User: The target is a histidine kinase from Halobacteria.

Target sequence: MTDEAPGDEGWVQLLEEMDAMAAALDDEGWETLTIPAGDAGPVGPDERYTDRHGYAYVVPGDAADRFAELFVPDGFPRTEVYRATAGGNLYLLSVFQNPATEAAILLAGVLDRGDLGVCRQHAADTGRMYSHLFRVNGTHLGTFEHDDPDPFFPGSGGNNGPSEATK

Starting binder sequence: SLFLEYEPYPSGDDRRAYRRFFKAMLYLLERHVPNADRSVFEAYRRRFERIAEIEDRAEFRRRFDELIRDIRRFIEENRQ

Computed backbone of the complex, before any changes:
């Protein structure tokens, strides 16, 4: 768990980049929802998440209501992931697209790099991971399945070429 | 520097994703350097359009990364 206070330059920049990406998607005709996650962290596998290891995100109330309107299970087959590392944090922007409805969901989260090792190993072992979104009160909003987990983890110096994070 | 080191991972239809990312960088340029001469924006646009014509994926990516780095440097040197 990272403490994301007002004035965190990395978080502020991530949110600016998310908004810029949303604007570019708007120009392409996508209905966009931007989600600045209030908390993010690795989860599972365990009794609660079973074999669906990955990241869990807490979604602020206004965004959560709109997410519930846009989200369709298995309806977002296109995923693009953008990441940066700074200090002990991984800054992550996930872009989920539903071409059938022309809806795009942009999810910004920050994770403690020191907490990711177990999730990274499980993702490598299975070739899968998940993004689970919850309301502040813990109600499950939805889950995205990822068939390419590598983009969700920090690279060793950023020398991985472009890769596809698609469902 | 205030800019995060961003490692974009566009999909297999990645040319559209690269164009989208370039547009996002221009939005950031406008936001942070609103008084930049319009010719700066047009020069970056022309440069991207030349890059977009490159068929070789490795050369495309190399030129794209150069472009993004140059835009970020311009923003850093001229913000406010």
């Amino acid at each position: 768990m990272t403490d994301e206070a007002p004035g965190d330059e990395g978080w502020v920049q991530l949110l600016e980049e998310m908004d810029a990406m949303a604007a570019a998607l708007d120009d392409e005709g996508w209905e966009t929802l931007t989600i600045p996650a209030g908390d993010a962290g690795p989860v599972g596998p365990d009794e609660r998440y079973t074999d669906r290891h990955g990241y869990a995100y807490v979604v602020p109330g206004d965004a959560a209501d709109r997410f519930a309107e846009l989200f369709v299970p298995d309806g977002f087959p296109r995923t693009e992931v953008y990441r940066a590392t700074a200090g002990g944090n991984l800054y992550l922007l996930s872009v989920f697209q539903n071409p059938a409805t022309e809806a795009a969901i942009l999810l910004a989260g920050v994770l403690d790099r020191g907490d990711l090792g177990v999730c990274r190993q499980h993702a490598a072992d299975t070739g899968r991971m998940y993004s689970h979104l919850f309301r502040v009160n813990g109600t499950h909003l939805g889950t995205f399945e990822h068939d390419d987990p590598d983009p969700f983890f920090p690279g060793s110096g950023g020398n991985n070429g472009p890769s596809e994070a698609t469902k | 520097s205030l800019f995060l080191e961003y490692e974009p991972y566009p999909s297999g239809d990645d040319r559209r994703a690269y164009r989208r990312f370039f547009k996002a960088m221009l939005y950031l340029l406008e936001r942070h350097v609103p008084n930049a001469d319009r010719s700066v924006f047009e020069a970056y646009r022309r440069r991207f359009e030349r890059i977009a014509e490159i068929e070789d994926r490795a050369e495309f990516r190399r030129r794209f990364d150069e472009l993004i780095r140059d835009i970020r440097r311009f923003i850093e040197e001229n913000r406010q």

All structures and effects on binding discussed here come from computation, not measurement.

What happens with L to P at position 2 and Y to L at position 6 of the binder?

Expert: Predicted binding is far weaker, so the starting design remains the parent. In its N-terminal loop, L2 makes a backbone hydrogen bond to target Q13, and Y6 rests against target E17 and Y82. The mutant cannot be placed reliably, so its contacts are unknown. Proline lacks a backbone NH and leucine lacks an aromatic ring, and either loss could matter.

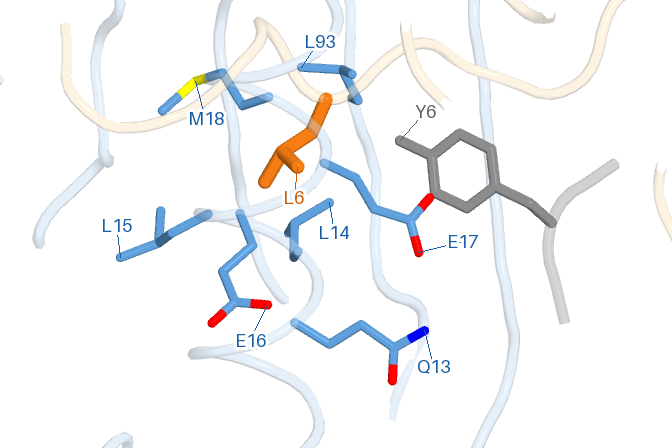
Y to L at position 6, overlaid on the parent's pose near target L14 and E17, with the old side chain gray, the new one orange and target residues blue. Throughout, dashed lines are the polar contacts of just the one model drawn; the text counts only contacts that most of the models share.

User: What about Y to T at position 9?

Expert: This mutant scores above the parent and replaces it. Binder Y9 only grazes target E80, V81, Y82 and P151, and threonine just brushes target D148. Elsewhere, binder L2, L4 and Y6 gain contact with target L14, L93 and E80, respectively, while binder Y27 leaves target A20. A smaller residue may let the whole loop settle better.

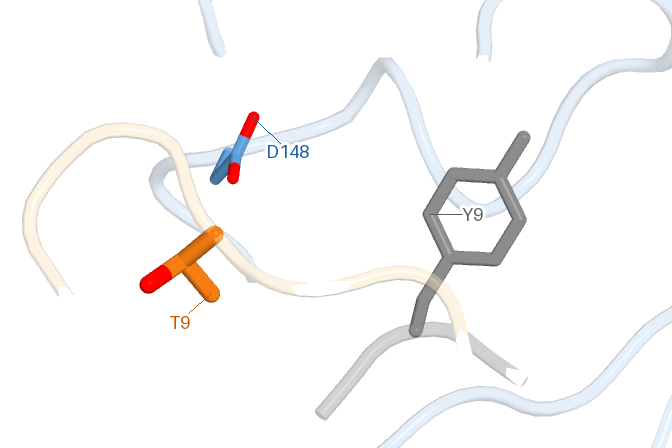
Y to T at position 9 near target D148, with the old binder overlaid on the new pose.

User: And E to I at position 5, P to K at position 10 and E to L at position 76?

Expert: Together they are predicted to boost binding, and all carry forward. Binder I5 keeps the backbone pairing with target R83 and adds contact with target N159. Binder K10 lies against target D148 as proline does, but adds a backbone hydrogen bond to it. Position 76, in helix 3, makes no lasting contact either way. The loop edits seem the likelier contributors, though neither is isolated.

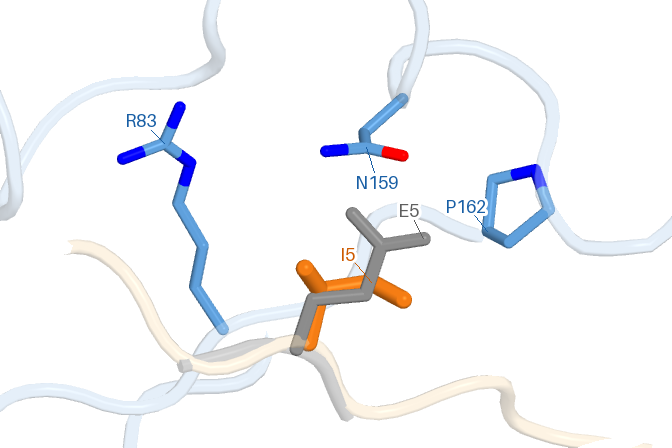
E to I at position 5, with target R83, N159 and P162.

User: How do I to L at position 5 and A to E at position 17 fare?

Expert: They are predicted to destabilize the complex greatly and are dropped. Binder A17, in helix 1, sits against target E80, so glutamate there brings negative charges together. Binder L5 still pairs with target R83 but loses target N159. The binder shifts, and its Y6 and F21 lose target E80 and M21, respectively. Repulsion is a plausible cause, though leucine may contribute.

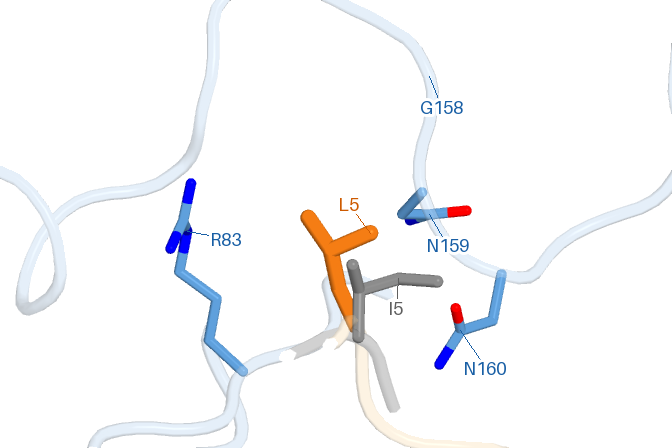
I to L at position 5, with target R83 and N159.

User: What does L to M at position 28 do?

Expert: Predicted binding is about the same, and the parent stays. Binder L28, in helix 1, lies across target E16, E17 and A20. Methionine keeps E16 and A20, apparently an adequate nonpolar substitute.

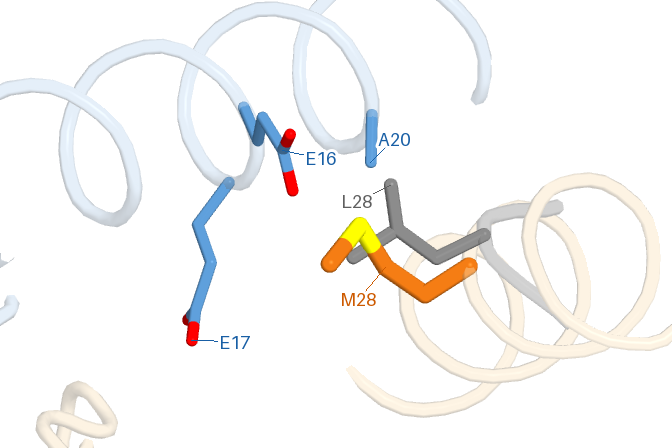
L to M at position 28, with target E16, E17 and A20.

User: What about R to Y at position 20 with F to W at position 21?

Expert: The mutant ranks level with the parent and is not kept. Binder R20 forms salt bridges with target E28 and E80. Tyrosine gives these up but touches target L25 and E28 and hydrogen bonds to target W30. Binder W21 covers target M21 and Y82, as phenylalanine does. New contacts, including a hydrogen bond from binder Y6 to target E80, may offset the lost charge pairing.

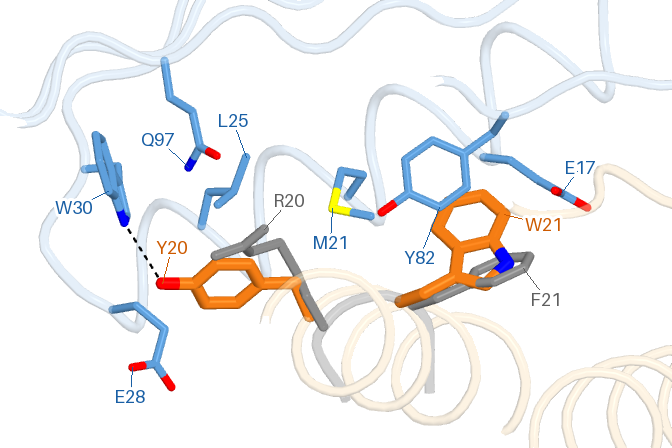
R to Y at position 20 and F to W at position 21, with target M21, L25, E28, W30 and Y82.

User: And H to F at position 32?

Expert: Little change in binding is predicted, so histidine stays. Its hydrogen bond to target E16 gives way to contact through the phenyl ring, while binder R79 gains a salt bridge to the same glutamate, perhaps compensating.

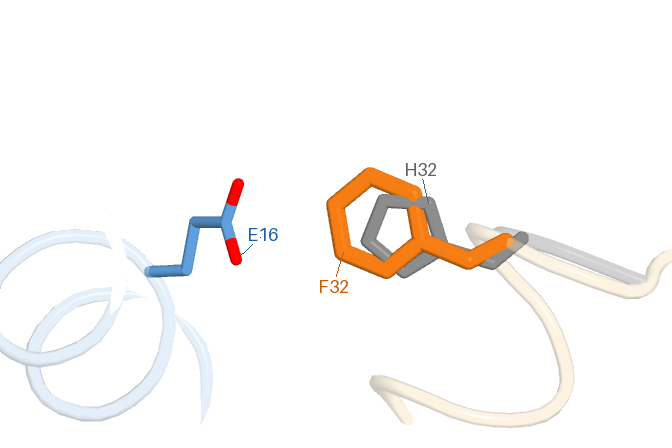
H to F at position 32, with target E16.

User: What comes of L to I at position 2 and F to Y at position 21?

Expert: The mutant scores alongside the parent, which is retained. Binder I2 keeps most of leucine's contacts but loses target A84, which binder L4 picks up. Binder Y21 still covers target M21 and Y82, suggesting that this patch accepts various aromatic rings.

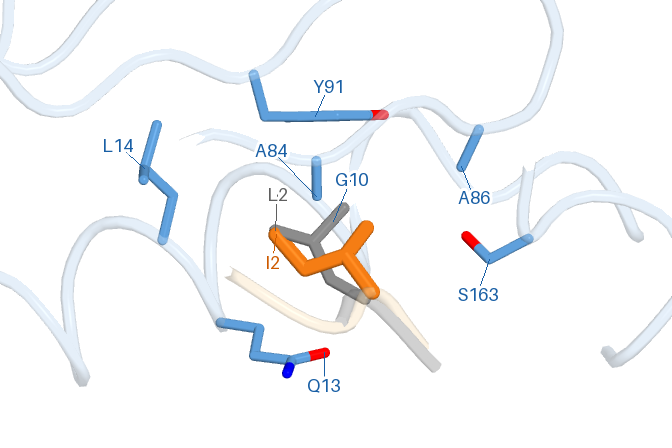
L to I at position 2, with target G10, Q13, L14, A84 and Y91.

User: How about I to L at position 5, D to L at position 13 and L to I at position 28?

Expert: This combination is predicted to diminish binding and is discarded. Binder L5 loses the backbone pairing with target R83, and L13 loses aspartate's backbone hydrogen bond to target E80. The pose shifts, and binder E7 unpairs from target V81. Binder I28 keeps leucine's contacts, so a loosened loop seems the likelier explanation.

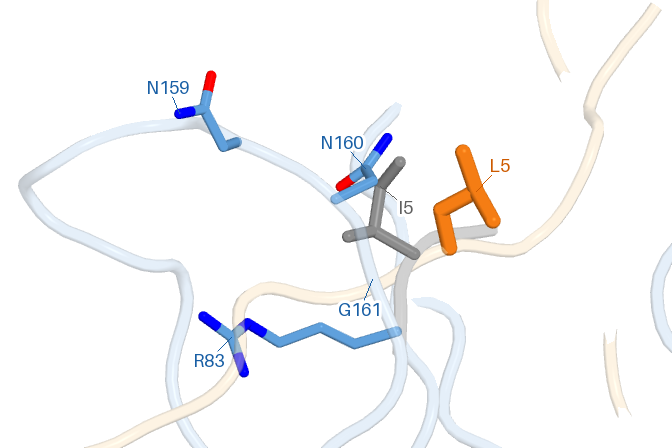
I to L at position 5, with target R83, N159 and N160.

User: What happens with E to I at position 7 and R to H at position 72?

Expert: Predicted binding is stronger, and this mutant becomes the parent. Binder I7 gives up a salt bridge to target R83 but still lies against target R83 and P151 and pairs with the backbone of target V81. In helix 3, binder H72 replaces a salt bridge to target E17 with a hydrogen bond. Binder L4 and D13 gain contact with target A84 and R78, respectively. Beta-branched isoleucine favors an extended backbone, which may suit pairing with the target's strand, but the edits' effects cannot be separated.

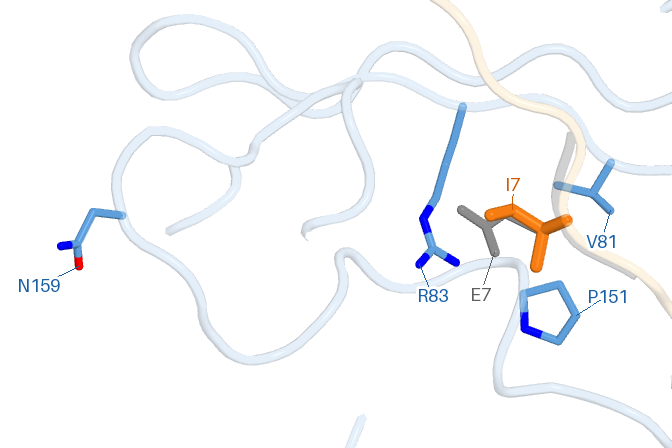
E to I at position 7, with target V81, R83 and P151.

User: And D to G at position 13 with K to G at position 23?

Expert: The mutant ranks worse, so the parent stands. Binder D13 touches target R78 and makes a backbone hydrogen bond to target E80, while binder K23 leans on target A24. Neither glycine holds a contact, and binder R20 loses its salt bridge to target E80. Glycine's flexibility may also unsettle the loop and helix 1.

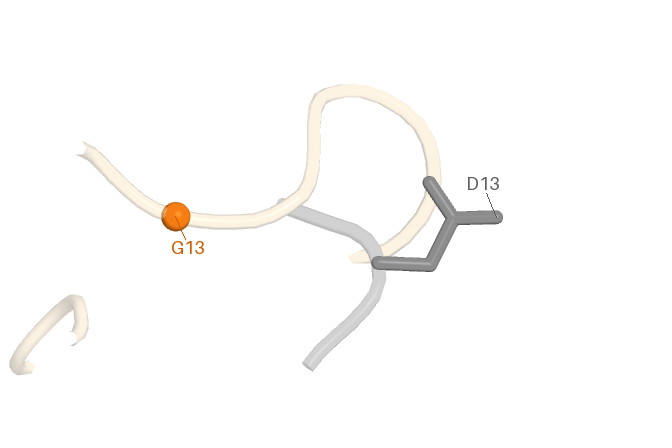
D to G at position 13, with the old binder overlaid on the new pose and no target residue near enough to draw.

User: What about L to I at position 2 and T to R at position 9?

Expert: Predicted binding is essentially unchanged, and neither edit is kept. Binder I2 reproduces leucine's contacts. In this parent, T9 hydrogen bonds to the backbone of target T79 and touches target V81 and P151. Arginine loses these contacts and approaches the positive target R78. The pose shifts and binder S11 loses its hydrogen bonds, but a new salt bridge from binder K10 to target D150 may help compensate.

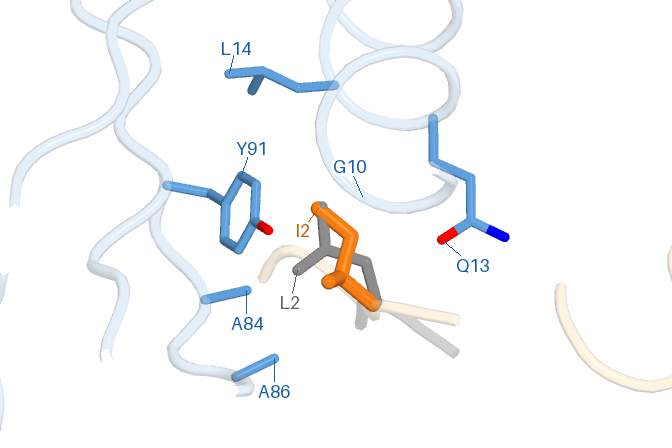
L to I at position 2, with target Q13, L14, A84 and Y91.

User: Does F to L at position 3 matter?

Expert: It scores about even with the parent, which stays. Either side chain only skims target R83 and A84, so this loop position probably contributes little.

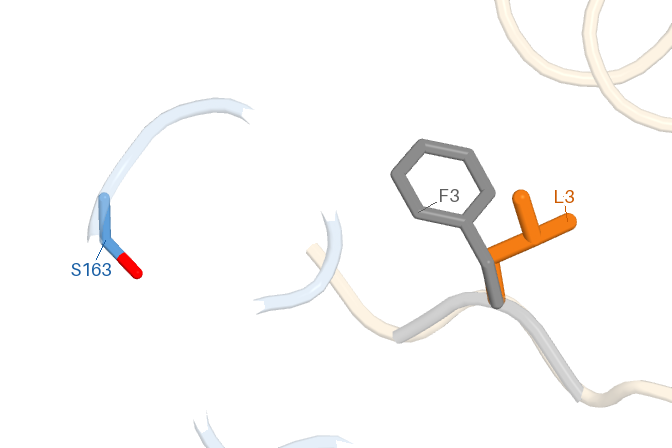
F to L at position 3, with target S163.

User: How do I to V at position 7, T to Y at position 9 and L to H at position 28 fare?

Expert: They are predicted to destabilize the complex and are not carried forward. Binder V7 keeps isoleucine's contacts. Binder Y9 trades the hydrogen bond to target T79 for bonds to target D147 and D148, while binder S11 loses its hold on the backbone of target P77 and T79. Binder H28 touches target E17 but no longer E16 or A20. Bulk at position 9, polarity at position 28 or both could be responsible.

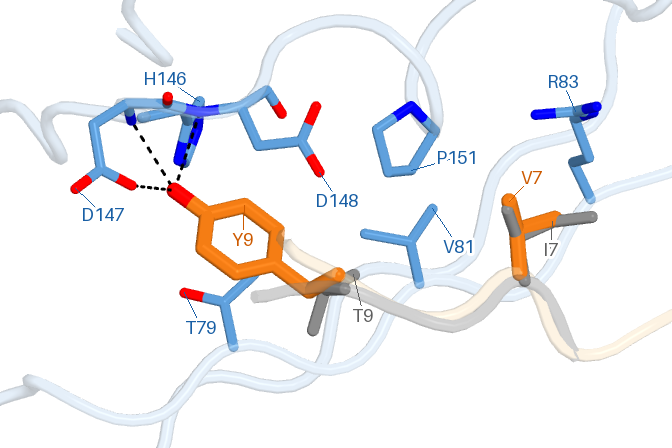
T to Y at position 9 and I to V at position 7, with target T79, V81, R83, D147 and D148.

User: What about Y to F at position 6 and R to Q at position 61?

Expert: This mutant scores below the parent and is set aside. Binder F6 still rests on target E80 and Y82, and position 61, in helix 3, has no persistent contact before or after. However, binder S11 and D13 lose hydrogen bonds to target P77 and E80, respectively. The tyrosine hydroxyl may help position the loop, though the ring's own contacts do not show how.

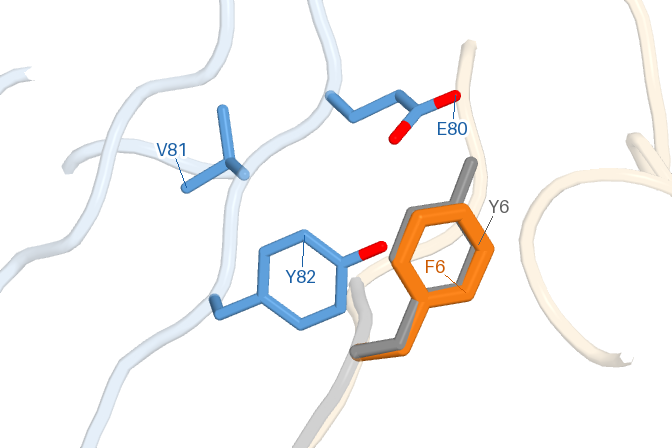
Y to F at position 6, with target E80, V81 and Y82.

User: And R to Q at position 61 with F to Y at position 74?

Expert: Predicted binding holds steady, and the parent is unchanged. Neither helix 3 position engages the target in either design. Since Q61 is tolerated here, F6 is the likelier cause of the previous mutant's decline.

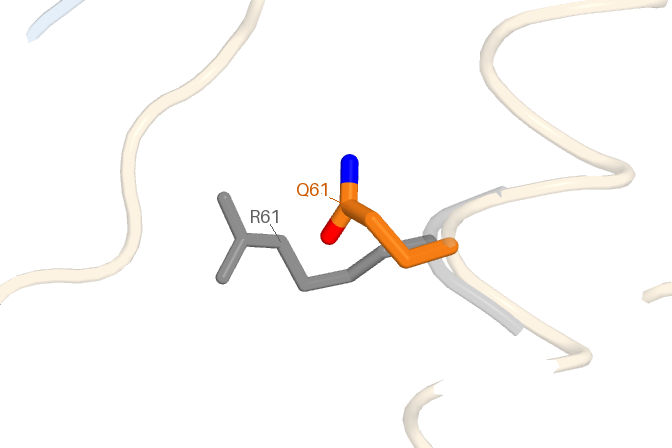
R to Q at position 61, with no target residue near enough to draw.

User: What happens with Y to F at position 6, K to I at position 23 and I to K at position 68?

Expert: The mutant ranks far worse and is dropped. It adopts a different pose: binder F6 leaves target E80 and Y82, binder I23 meets target D8 and W11 instead of A24, and position 68, previously without a steady contact, meets target V136. Lysine there might disturb the binder's own helix packing, but no single edit can be blamed.

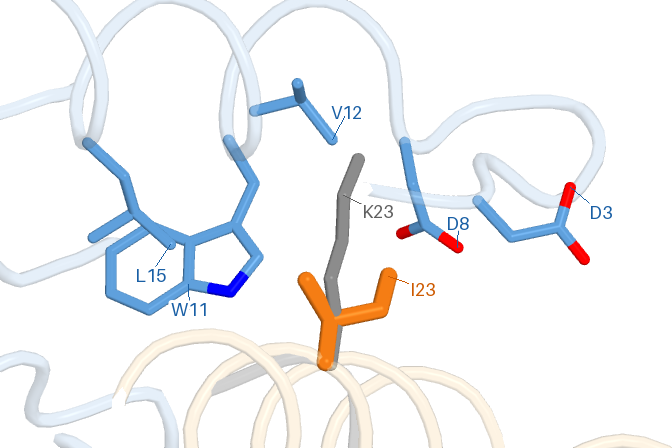
K to I at position 23 near target D8 and W11, with the old binder overlaid on the new pose.

User: What does Y to K at position 27 do?

Expert: It is predicted to leave binding much the same, so tyrosine stays. Both side chains lie along target A23 and A24. Lysine replaces a hydrogen bond to target D27 with a salt bridge, while binder S11 loses its bond to target P77. The added charge pair seems to bring no net benefit.

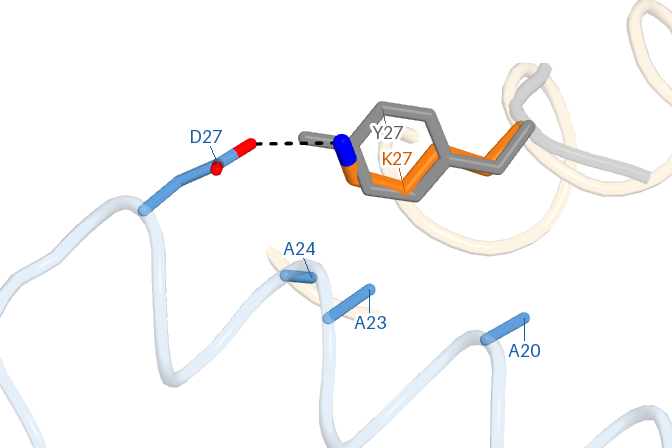
Y to K at position 27, with target A23, A24 and D27.

User: Which design is best overall?

Expert: The current parent, which ranks far better than the start and has a confidently predicted interface. It carries I5, I7, T9, K10, H72 and L76.

Final binder sequence: SLFLIYIPTKSGDDRRAYRRFFKAMLYLLERHVPNADRSVFEAYRRRFERIAEIEDRAEFRRRFDELIRDIHRFILENRQ

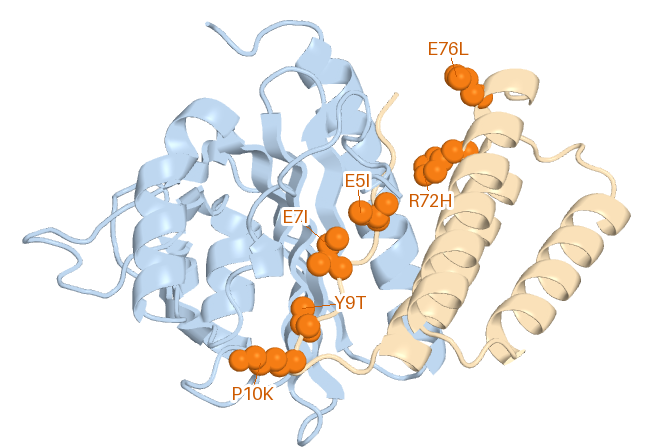
The whole final complex, with the target pale blue, the binder pale orange and side chains that differ from the start as orange spheres.

User: What does this target want from a binder?

Expert: The predictions favor an extended loop along the target's strand from T79 to R83. Isoleucines at binder positions 5 and 7 pair through their backbones with target R83 and V81, while aliphatic residues at 2 and 4 cover target L14 and A84. Tyrosine appears preferred at 6. Threonine beats tyrosine at 9, the only gain traced to a single edit, although arginine seems tolerated. Binder K10, S11 and D13 add hydrogen bonds.

In helix 1, the predictions favor small residues at 17 and 24, an aromatic ring at 21 over target M21 and Y82, and a nonpolar chain at 28. Positions 20, 27 and 32 accept different chemistries that preserve contact, and binder H72 reaches target E17 from helix 3.

The edits to avoid are inferred from combined mutants: proline at 2, leucine at 5, replacing Y6 or D13, an acid at 17 facing target E80, glycine or isoleucine at 23, histidine at 28 and lysine at 68. Overall, predicted binding seems to depend more on a well-seated loop than on extra salt bridges.